# Design review: a helical minibinder against an RNA-binding protein

## The starting design and how it sits

The target is an RNA-binding protein, or possibly one domain of it, and the binder is a 78-residue helical minibinder. All structures here are predicted, and every verdict on binding is computed from them rather than measured.

Target sequence: MEDVEIDEGTIRLGQLLKLAGLVEHGGEAKSLIQDGEVMVNELPETRRGRQLAPGDRVSVGSETVRVTSA

Starting design: SNAGSISKSEYIRIQYRVFQSYRRNGPPAHLAQQVEEAAAKAKPPSPEEAELDRDDAILDAMVNSPEVRRARRAYEAQ

Predicted structure:
Amino acid sequence: MEDVEIDEGTIRLGQLLKLAGLVEHGGEAKSLIQDGEVMVNELPETRRGRQLAPGDRVSVGSETVRVTSA
Amino acid sequence: SNAGSISKSEYIRIQYRVFQSYRRNGPPAHLAQQVEEAAAKAKPPSPEEAELDRDDAILDAMVNSPEVRRARRAYEAQ
């Protein structure tokens, strides 16, 4: 499980997927999320604008990343 | 420094910092048209959707920044 450290501000689910390399383009993130393929804390999340907080875990398939704060 | 690789977490953090810089300060002039064209499409359904569309455009544009290009090379330098 990879930790993703965010220094300031908030990150939204679709942004995290692109930054973590789980998708190549933002449009892919929107579709993947809306189709229920993305889990946040083991529950499906369908909003690409979901704000993530330190401690949140995001999973796509077998890959999981965790958001952390500086 | 520049001799070795960086972790995936460091690569993501650098990208996020550049992304936030572009959100706060605007993208560099040579990328600004790309961002504005994406934002100037048909009126979005809500202010939140408009913000997310602009953020997607910025994320796609930032991959061409010198900082992200350097970080990508370091991340990929296995």
């Amino acid at each position: 499980m990879e930790d993703v450290e965010i220094d300031e501000g908030t990150i939204r689910l679709g942004q995290l997927l692109k930054l973590a390399g789980l998708v190549e383009h933002g449009g892919e993130a929107k579709s993947l999320i809306q189709d229920g393929e993305v889990m946040v804390n083991e529950l499906p999340e369908t909003r690409r604008g979901r704000q993530l907080a330190p401690g949140d875990r995001v999973s796509v398939g077998s890959e999981t990343v965790r958001v952390t704060s500086a | 420094s520049n001799a070795g690789s960086i972790s995936k977490s460091e690569y993501i953090r650098i990208q996020y910092r550049v992304f936030q810089s572009y959100r706060r300060n605007g993208p560099p002039a040579h990328l600004a048209q790309q961002v504005e064209e994406a934002a100037a499409k048909a009126k979005p359904p809500s202010p939140e959707e408009a913000e997310l569309d602009r953020d997607d455009a910025i994320l796609d544009a930032m991959v061409n920044s010198p900082e992200v290009r350097r970080a990508r090379r370091a991340y990929e330098a296995q």

The binder meets the target with its first and third helices. On helix 1, Ile12 and Tyr16 cover a hydrophobic patch formed by target Val4, Ile6, Ile11, Leu19 and Ala20, while Arg13, Arg17 and Arg24 pair with target Glu5, Asp7 and Glu8. On helix 3, Glu49, Asp53 and Asp56 form salt bridges with target Arg48, and Asp60 pairs with target Lys18.

Each round makes one or more swaps in the template, the best design so far. Both chains have a Gln15, so its owner is always named.

## Around target Gln15, Lys18 and Leu19

Round 1 tries E48Y/L59W/A77R. Binder Leu59 rests against target Gln15, Lys18 and Leu19, while binder Glu48 and Ala77 make no lasting contact. In a word, the prediction is worse. The variant cannot be placed on the target with confidence. Tryptophan may be too bulky for the leucine's site, though any of the three swaps could be responsible.

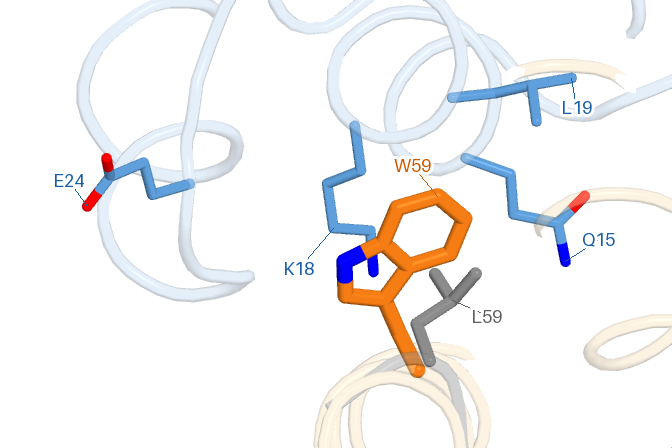
L59W beside target Gln15, Lys18, Leu19 and Glu24, with the old side chain gray, the new one orange and target residues blue. Only one of the repeated predictions is pictured each time, with dashes for its possible hydrogen bonds; some don't hold up in repeat predictions, and the text doesn't count them.

Round 2 makes the swap F19N, replacing a binder ring that lies against target Gln15. The mutant is expected to bind less avidly than the template. No reliable binding arrangement emerges, which suggests that a small polar amide cannot stand in for the ring's broad surface.

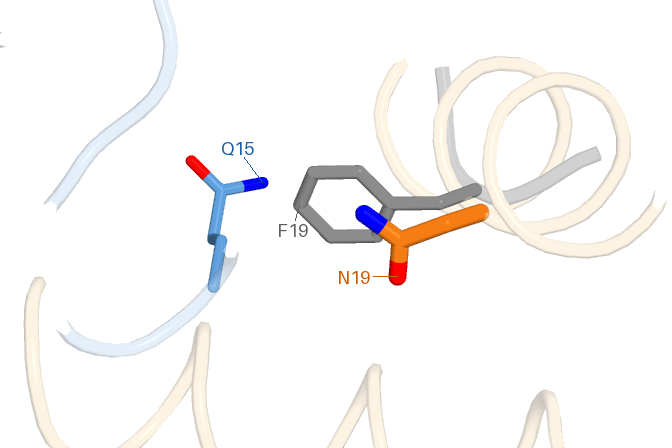
F19N beside target Gln15.

Round 3 combines R13H/L52Q/L59H. Binder Arg13 pairs with target Glu5 and touches Asp7, binder Leu52 sits on target Arg48 and Gly49, and binder Leu59 meets target Gln15, Lys18 and Leu19. Per the model, the combination probably impairs recognition. Its placement is uncertain. Both the lost charge and the lost aliphatic packing are plausible causes, and this round cannot separate them.

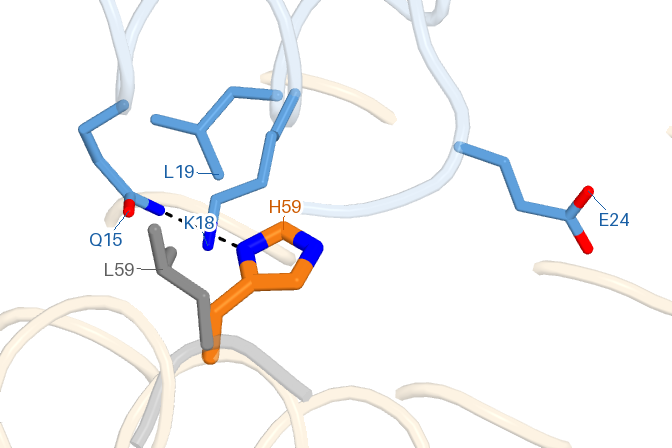
L59H beside target Gln15, Lys18, Leu19 and Glu24.

Round 4 tests D55H, where the binder's aspartate hydrogen-bonds to target Gln15. The one-word computed verdict is worse. Again there is no dependable pose to inspect. The larger, mostly neutral histidine may be a poor substitute for a compact, charged hydrogen-bond acceptor.

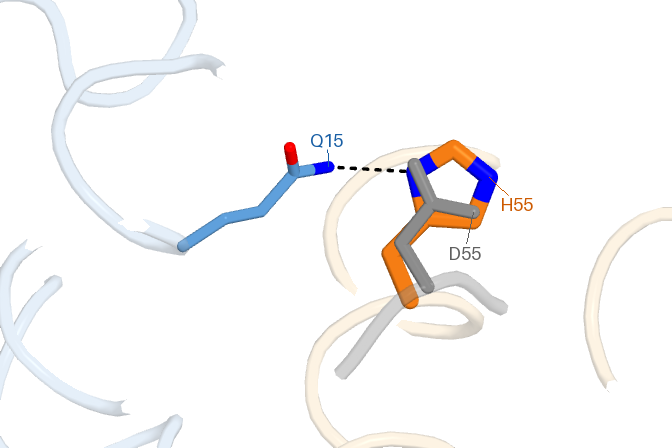
D55H beside target Gln15.

## The target's N-terminal strand and hydrophobic patch

Round 5 introduces S9T/A38G/K41A. Binder Ser9 hydrogen-bonds to the backbone of target Asp3, while Ala38 and Lys41, on binder helix 2, have no regular target partner. The mutant is predicted to bind about as well as the template. Binder Thr9 only grazes target Glu2 and Asp3, but binder Gln20 gains a hydrogen bond to the backbone of target Thr10, which may compensate.

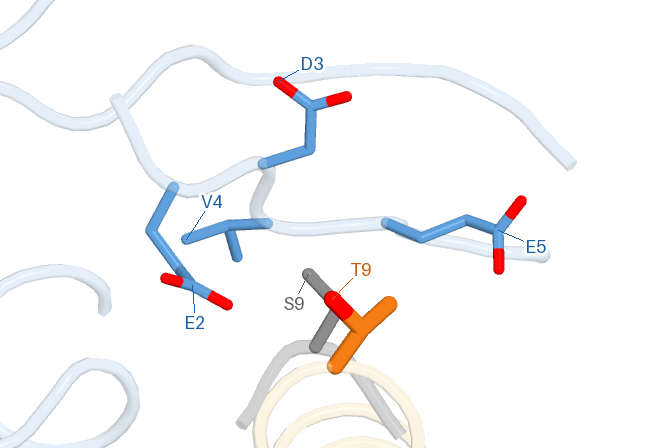
S9T beside target Glu2, Asp3, Val4 and Glu5.

Round 6 applies R13N/Q15V/Y16V. Binder Arg13 engages target Glu5 and Asp7, and binder Gln15 touches target Leu19 and hydrogen-bonds to its backbone. Binder Tyr16 covers target Ile6, Ile11 and Leu19 and bonds to the Thr10 backbone. The model suggests that recognition probably stays intact.

Binder Asn13 now bonds to the backbone of target Glu5. Both valines touch target Leu19, and binder Val16 also keeps target Ile6. Binder Lys8 and Ser9 lose their bonds to the target backbone, and binder Ile12 leaves target Leu19. New contacts may offset this: binder Phe19 reaches target Leu19, binder Asp55 settles against target Gln15, and binder Asp56 pairs with target Lys18.

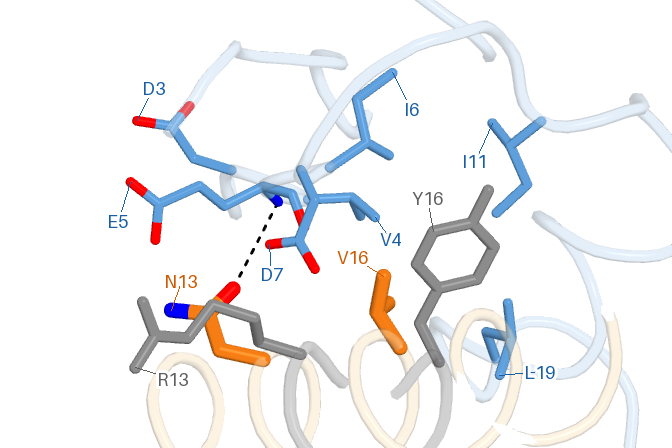
Y16V and R13N beside target Asp3 through Asp7, Ile11 and Leu19.

## Around target Arg48, and the supporting helix

Round 7 makes L52H at the binder leucine lying on target Arg48 and Gly49. Summed up in a word, the prediction is neutral. Histidine keeps those contacts and also reaches target Arg12, so the site does not appear to require a purely hydrophobic side chain.

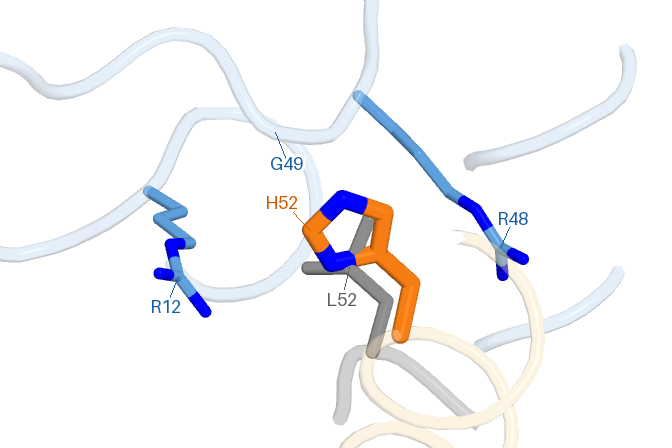
L52H beside target Arg12, Arg48 and Gly49.

Round 8 tries E48V, at a binder glutamate with no stable target contact. The mutant is expected to bind much as the template does. Valine also makes no lasting contact, which probably explains the indifference, although binder Leu59 gains a backbone hydrogen bond to target Lys18. The starting design is still the template.

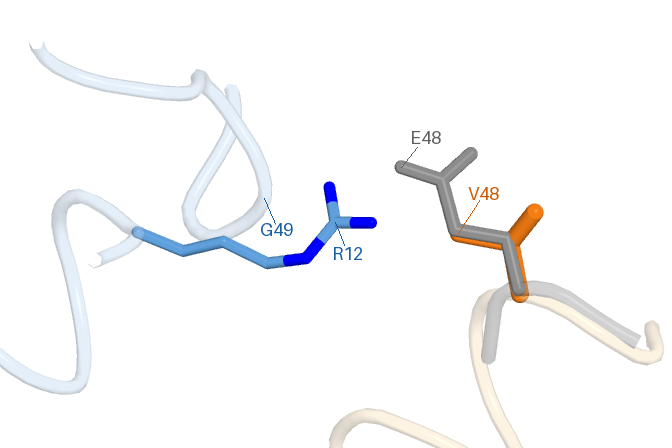
E48V with target Arg12 and Gly49.

Round 9 combines E37Q/L52K/N64S. Of the binder residues replaced, only Leu52 consistently touches the target, at Arg48 and Gly49. Per the model, the combination probably enhances recognition, and it becomes the template. Binder Lys52 keeps the leucine's contacts, presumably through its aliphatic stem, and binder Asp55 gains a salt bridge with target Arg12. That pairing may help, but no single swap can take the credit.

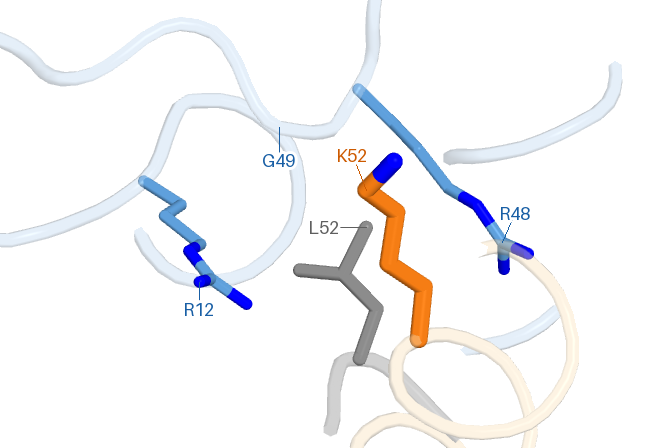
L52K beside target Arg12, Arg48 and Gly49.

Round 10 tests A42S on binder helix 2, where the alanine has no persistent contact with the target. In a word, the computed result is better, and the swap joins the template. Serine does not engage the target either, so the contacts do not explain the gain.

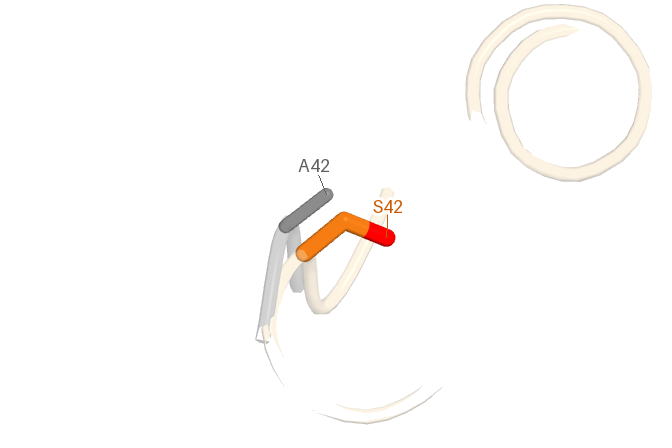
A42S, with no target residue near enough to draw.

## Beside target Glu8 and Lys18

Round 11 makes Q20L, at a helix 1 glutamine that lacks a steady target partner. The mutant is predicted to bind more avidly than the template and replaces it. Binder Leu20 lies against target Glu8, and binder Arg13 and Tyr16 gain hydrogen bonds to the backbones of target Glu5 and Ile11, respectively. Binder Ser9 releases target Asp3, while binder Arg13 and Asp55 lose salt bridges to target Asp7 and Arg12. Leucine may cover the nonpolar stem of the glutamate and help seat helix 1 along the target backbone.

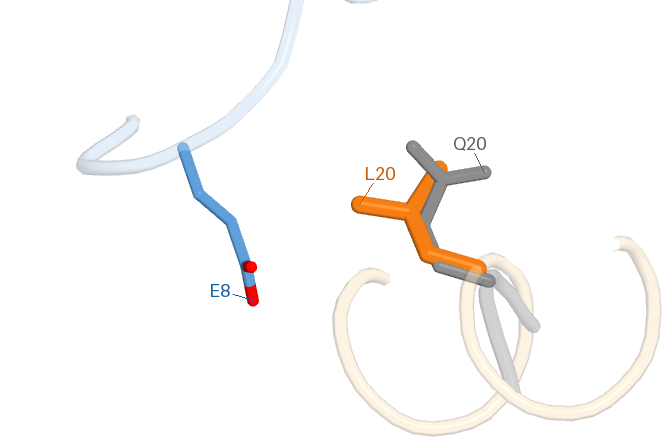
Q20L beside target Glu8.

Round 12 tries V63E, where the binder's valine just brushes target Lys18. According to the model, recognition is probably unchanged, and the swap is not kept. The glutamate forms a salt bridge with that lysine, but the cost of shedding water may cancel the benefit.

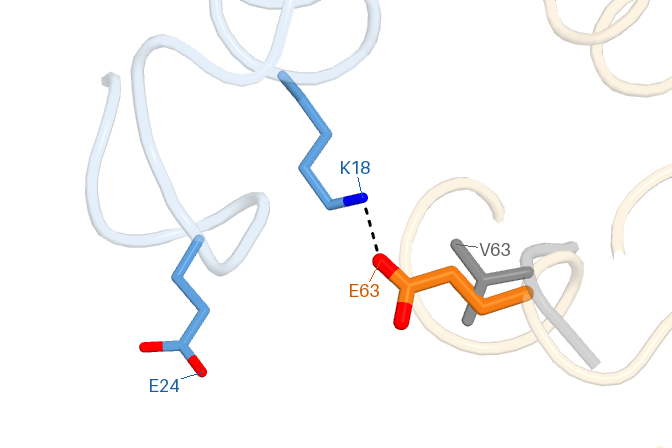
V63E beside target Lys18 and Glu24.

## Helix 1 against target Glu5, Gln15 and Leu19

Round 13 tests S9T alone. In the present template, binder Ser9 hydrogen-bonds to the backbone of target Glu5. Put briefly, the prediction is far worse. Threonine bonds to the backbone of target Asp3 instead, and binder Arg13 and Tyr16 lose the bonds gained in round 11, though binder Lys52 picks up target Gly49. The extra methyl group may disturb how helix 1 now sits. Round 5 tolerates the same swap, but in a different template and with companion swaps.

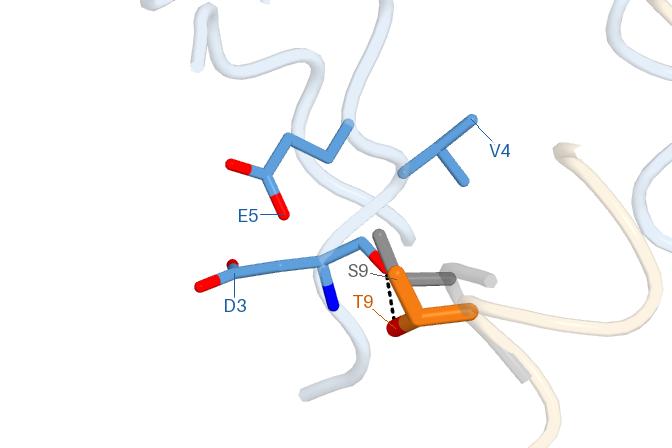
S9T beside target Asp3, Val4 and Glu5.

Round 14 tries S9R, replacing the same serine at the backbone of target Glu5. The mutant is expected to bind far less avidly than the template. Binder Arg9 lies against target Glu5 and forms a salt bridge with it, and binder Arg13 and Asp55 regain their bridges to target Asp7 and Arg12. However, binder Arg13 loses its packing and backbone bond at target Glu5, and binder Lys8 no longer rests on target Ala20. The long side chain seems to displace a close fit that the added charge pairs cannot replace.

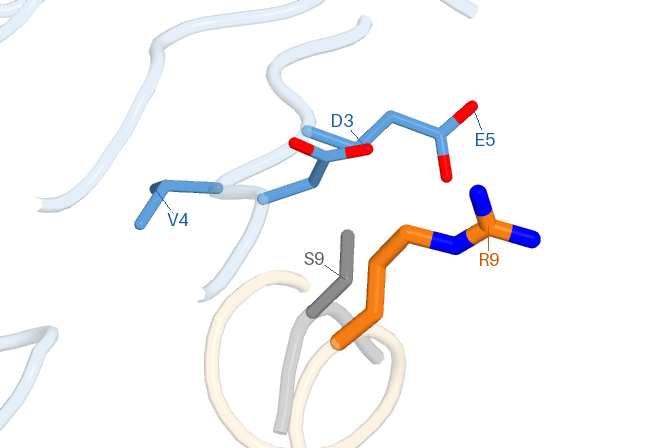
S9R beside target Asp3, Val4 and Glu5.

Round 15 makes Q15K, at the binder glutamine that touches target Leu19 and bonds to its backbone. Per the model, the swap probably impairs recognition severely. Lysine keeps both interactions, so the local contacts do not explain the drop. Farther off, binder Lys8 loses its hold on target Ala20, binder Ser9 moves from target Glu5 to Glu2, and binder Tyr16 and Arg24 engage target Glu8. Since valine is tolerated here in round 6, the trouble may be a positive charge near target Lys18.

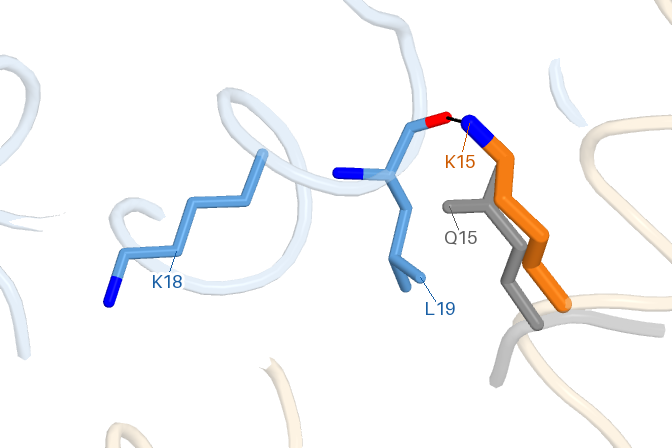
Q15K beside target Lys18 and Leu19.

Round 16 tests F19T, removing the binder ring that rests on target Gln15. The short computed verdict is much worse. Threonine only skims target Gln15 and Leu19, and binder Arg13 loses its bond to the target Glu5 backbone. Salt bridges from binder Arg24 and Asp55 to target Glu8 and Arg12 appear but do not compensate. Together with F19N, this suggests that the position needs a large nonpolar surface.

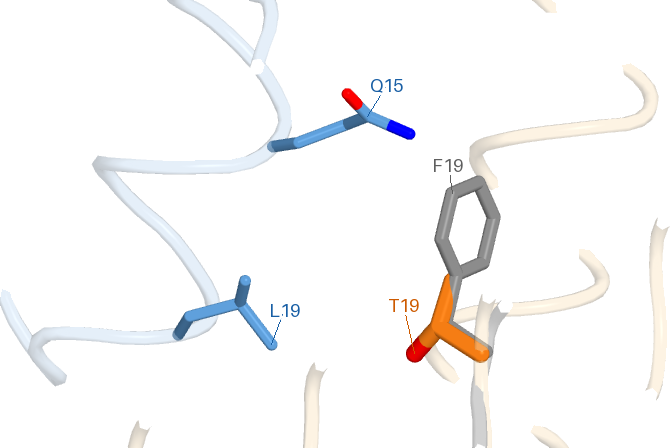
F19T beside target Gln15 and Leu19.

Round 17 combines S9R/Q15K/K52A. Binder Ser9 and Gln15 bond to the backbones of target Glu5 and Leu19, and binder Lys52 leans on target Arg48. The mutant is predicted to bind much less avidly than the template. Binder Arg9 pairs with target Glu5 and binder Lys15 holds target Leu19, but binder Ala52 scarcely reaches target Arg48. Binder Lys8 loses target Ala20, and binder Arg13 loses its bond to the target backbone. S9R and Q15K are each costly alone, so the share due to K52A is unknown.

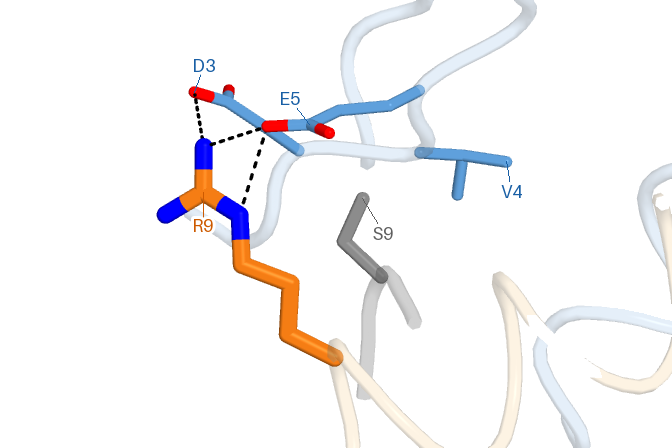
S9R beside target Asp3, Val4 and Glu5.

## The whole interface

The best design is the template from round 11, which carries Q20L/E37Q/A42S/L52K/N64S. It is predicted to bind far better than the start, and its interface is modelled with confidence.

Final design: SNAGSISKSEYIRIQYRVFLSYRRNGPPAHLAQQVEQAAAKSKPPSPEEAEKDRDDAILDAMVSSPEVRRARRAYEAQ

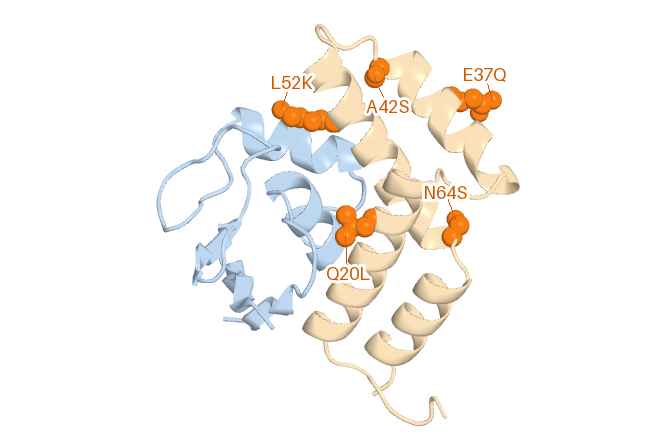
The final complex, with the target pale blue, the binder pale orange and the side chains that differ from the start as orange spheres.

On binder helix 1, the predictions favor nonpolar packing combined with hydrogen bonds to the target backbone. The clearest preferences are a small serine at position 9, an uncharged residue at 15, phenylalanine at 19 and leucine at 20. Binder Ile12 and Tyr16 cover the hydrophobic patch, with Lys8 and Arg13 bonding alongside, although Arg13 and Tyr16 prove replaceable in one combined swap.

On helix 3, the favored design presents Glu49, Asp53 and Asp56 to target Arg48, with Asp53 also reaching target Lys30. Binder Asp55 is worth keeping, as is Leu59, though the evidence for the leucine comes only from combined swaps. Position 52 accepts leucine, histidine or lysine, all long enough to lie on target Arg48. Away from the interface, binder Ser42 is favored for reasons that remain unclear.

The predictions argue against threonine or arginine at binder position 9 in the final design, lysine at 15, small polar residues at 19 and histidine at 55. They also give little reason to add a salt bridge for its own sake, especially at the expense of close packing or a hydrogen bond to the target backbone.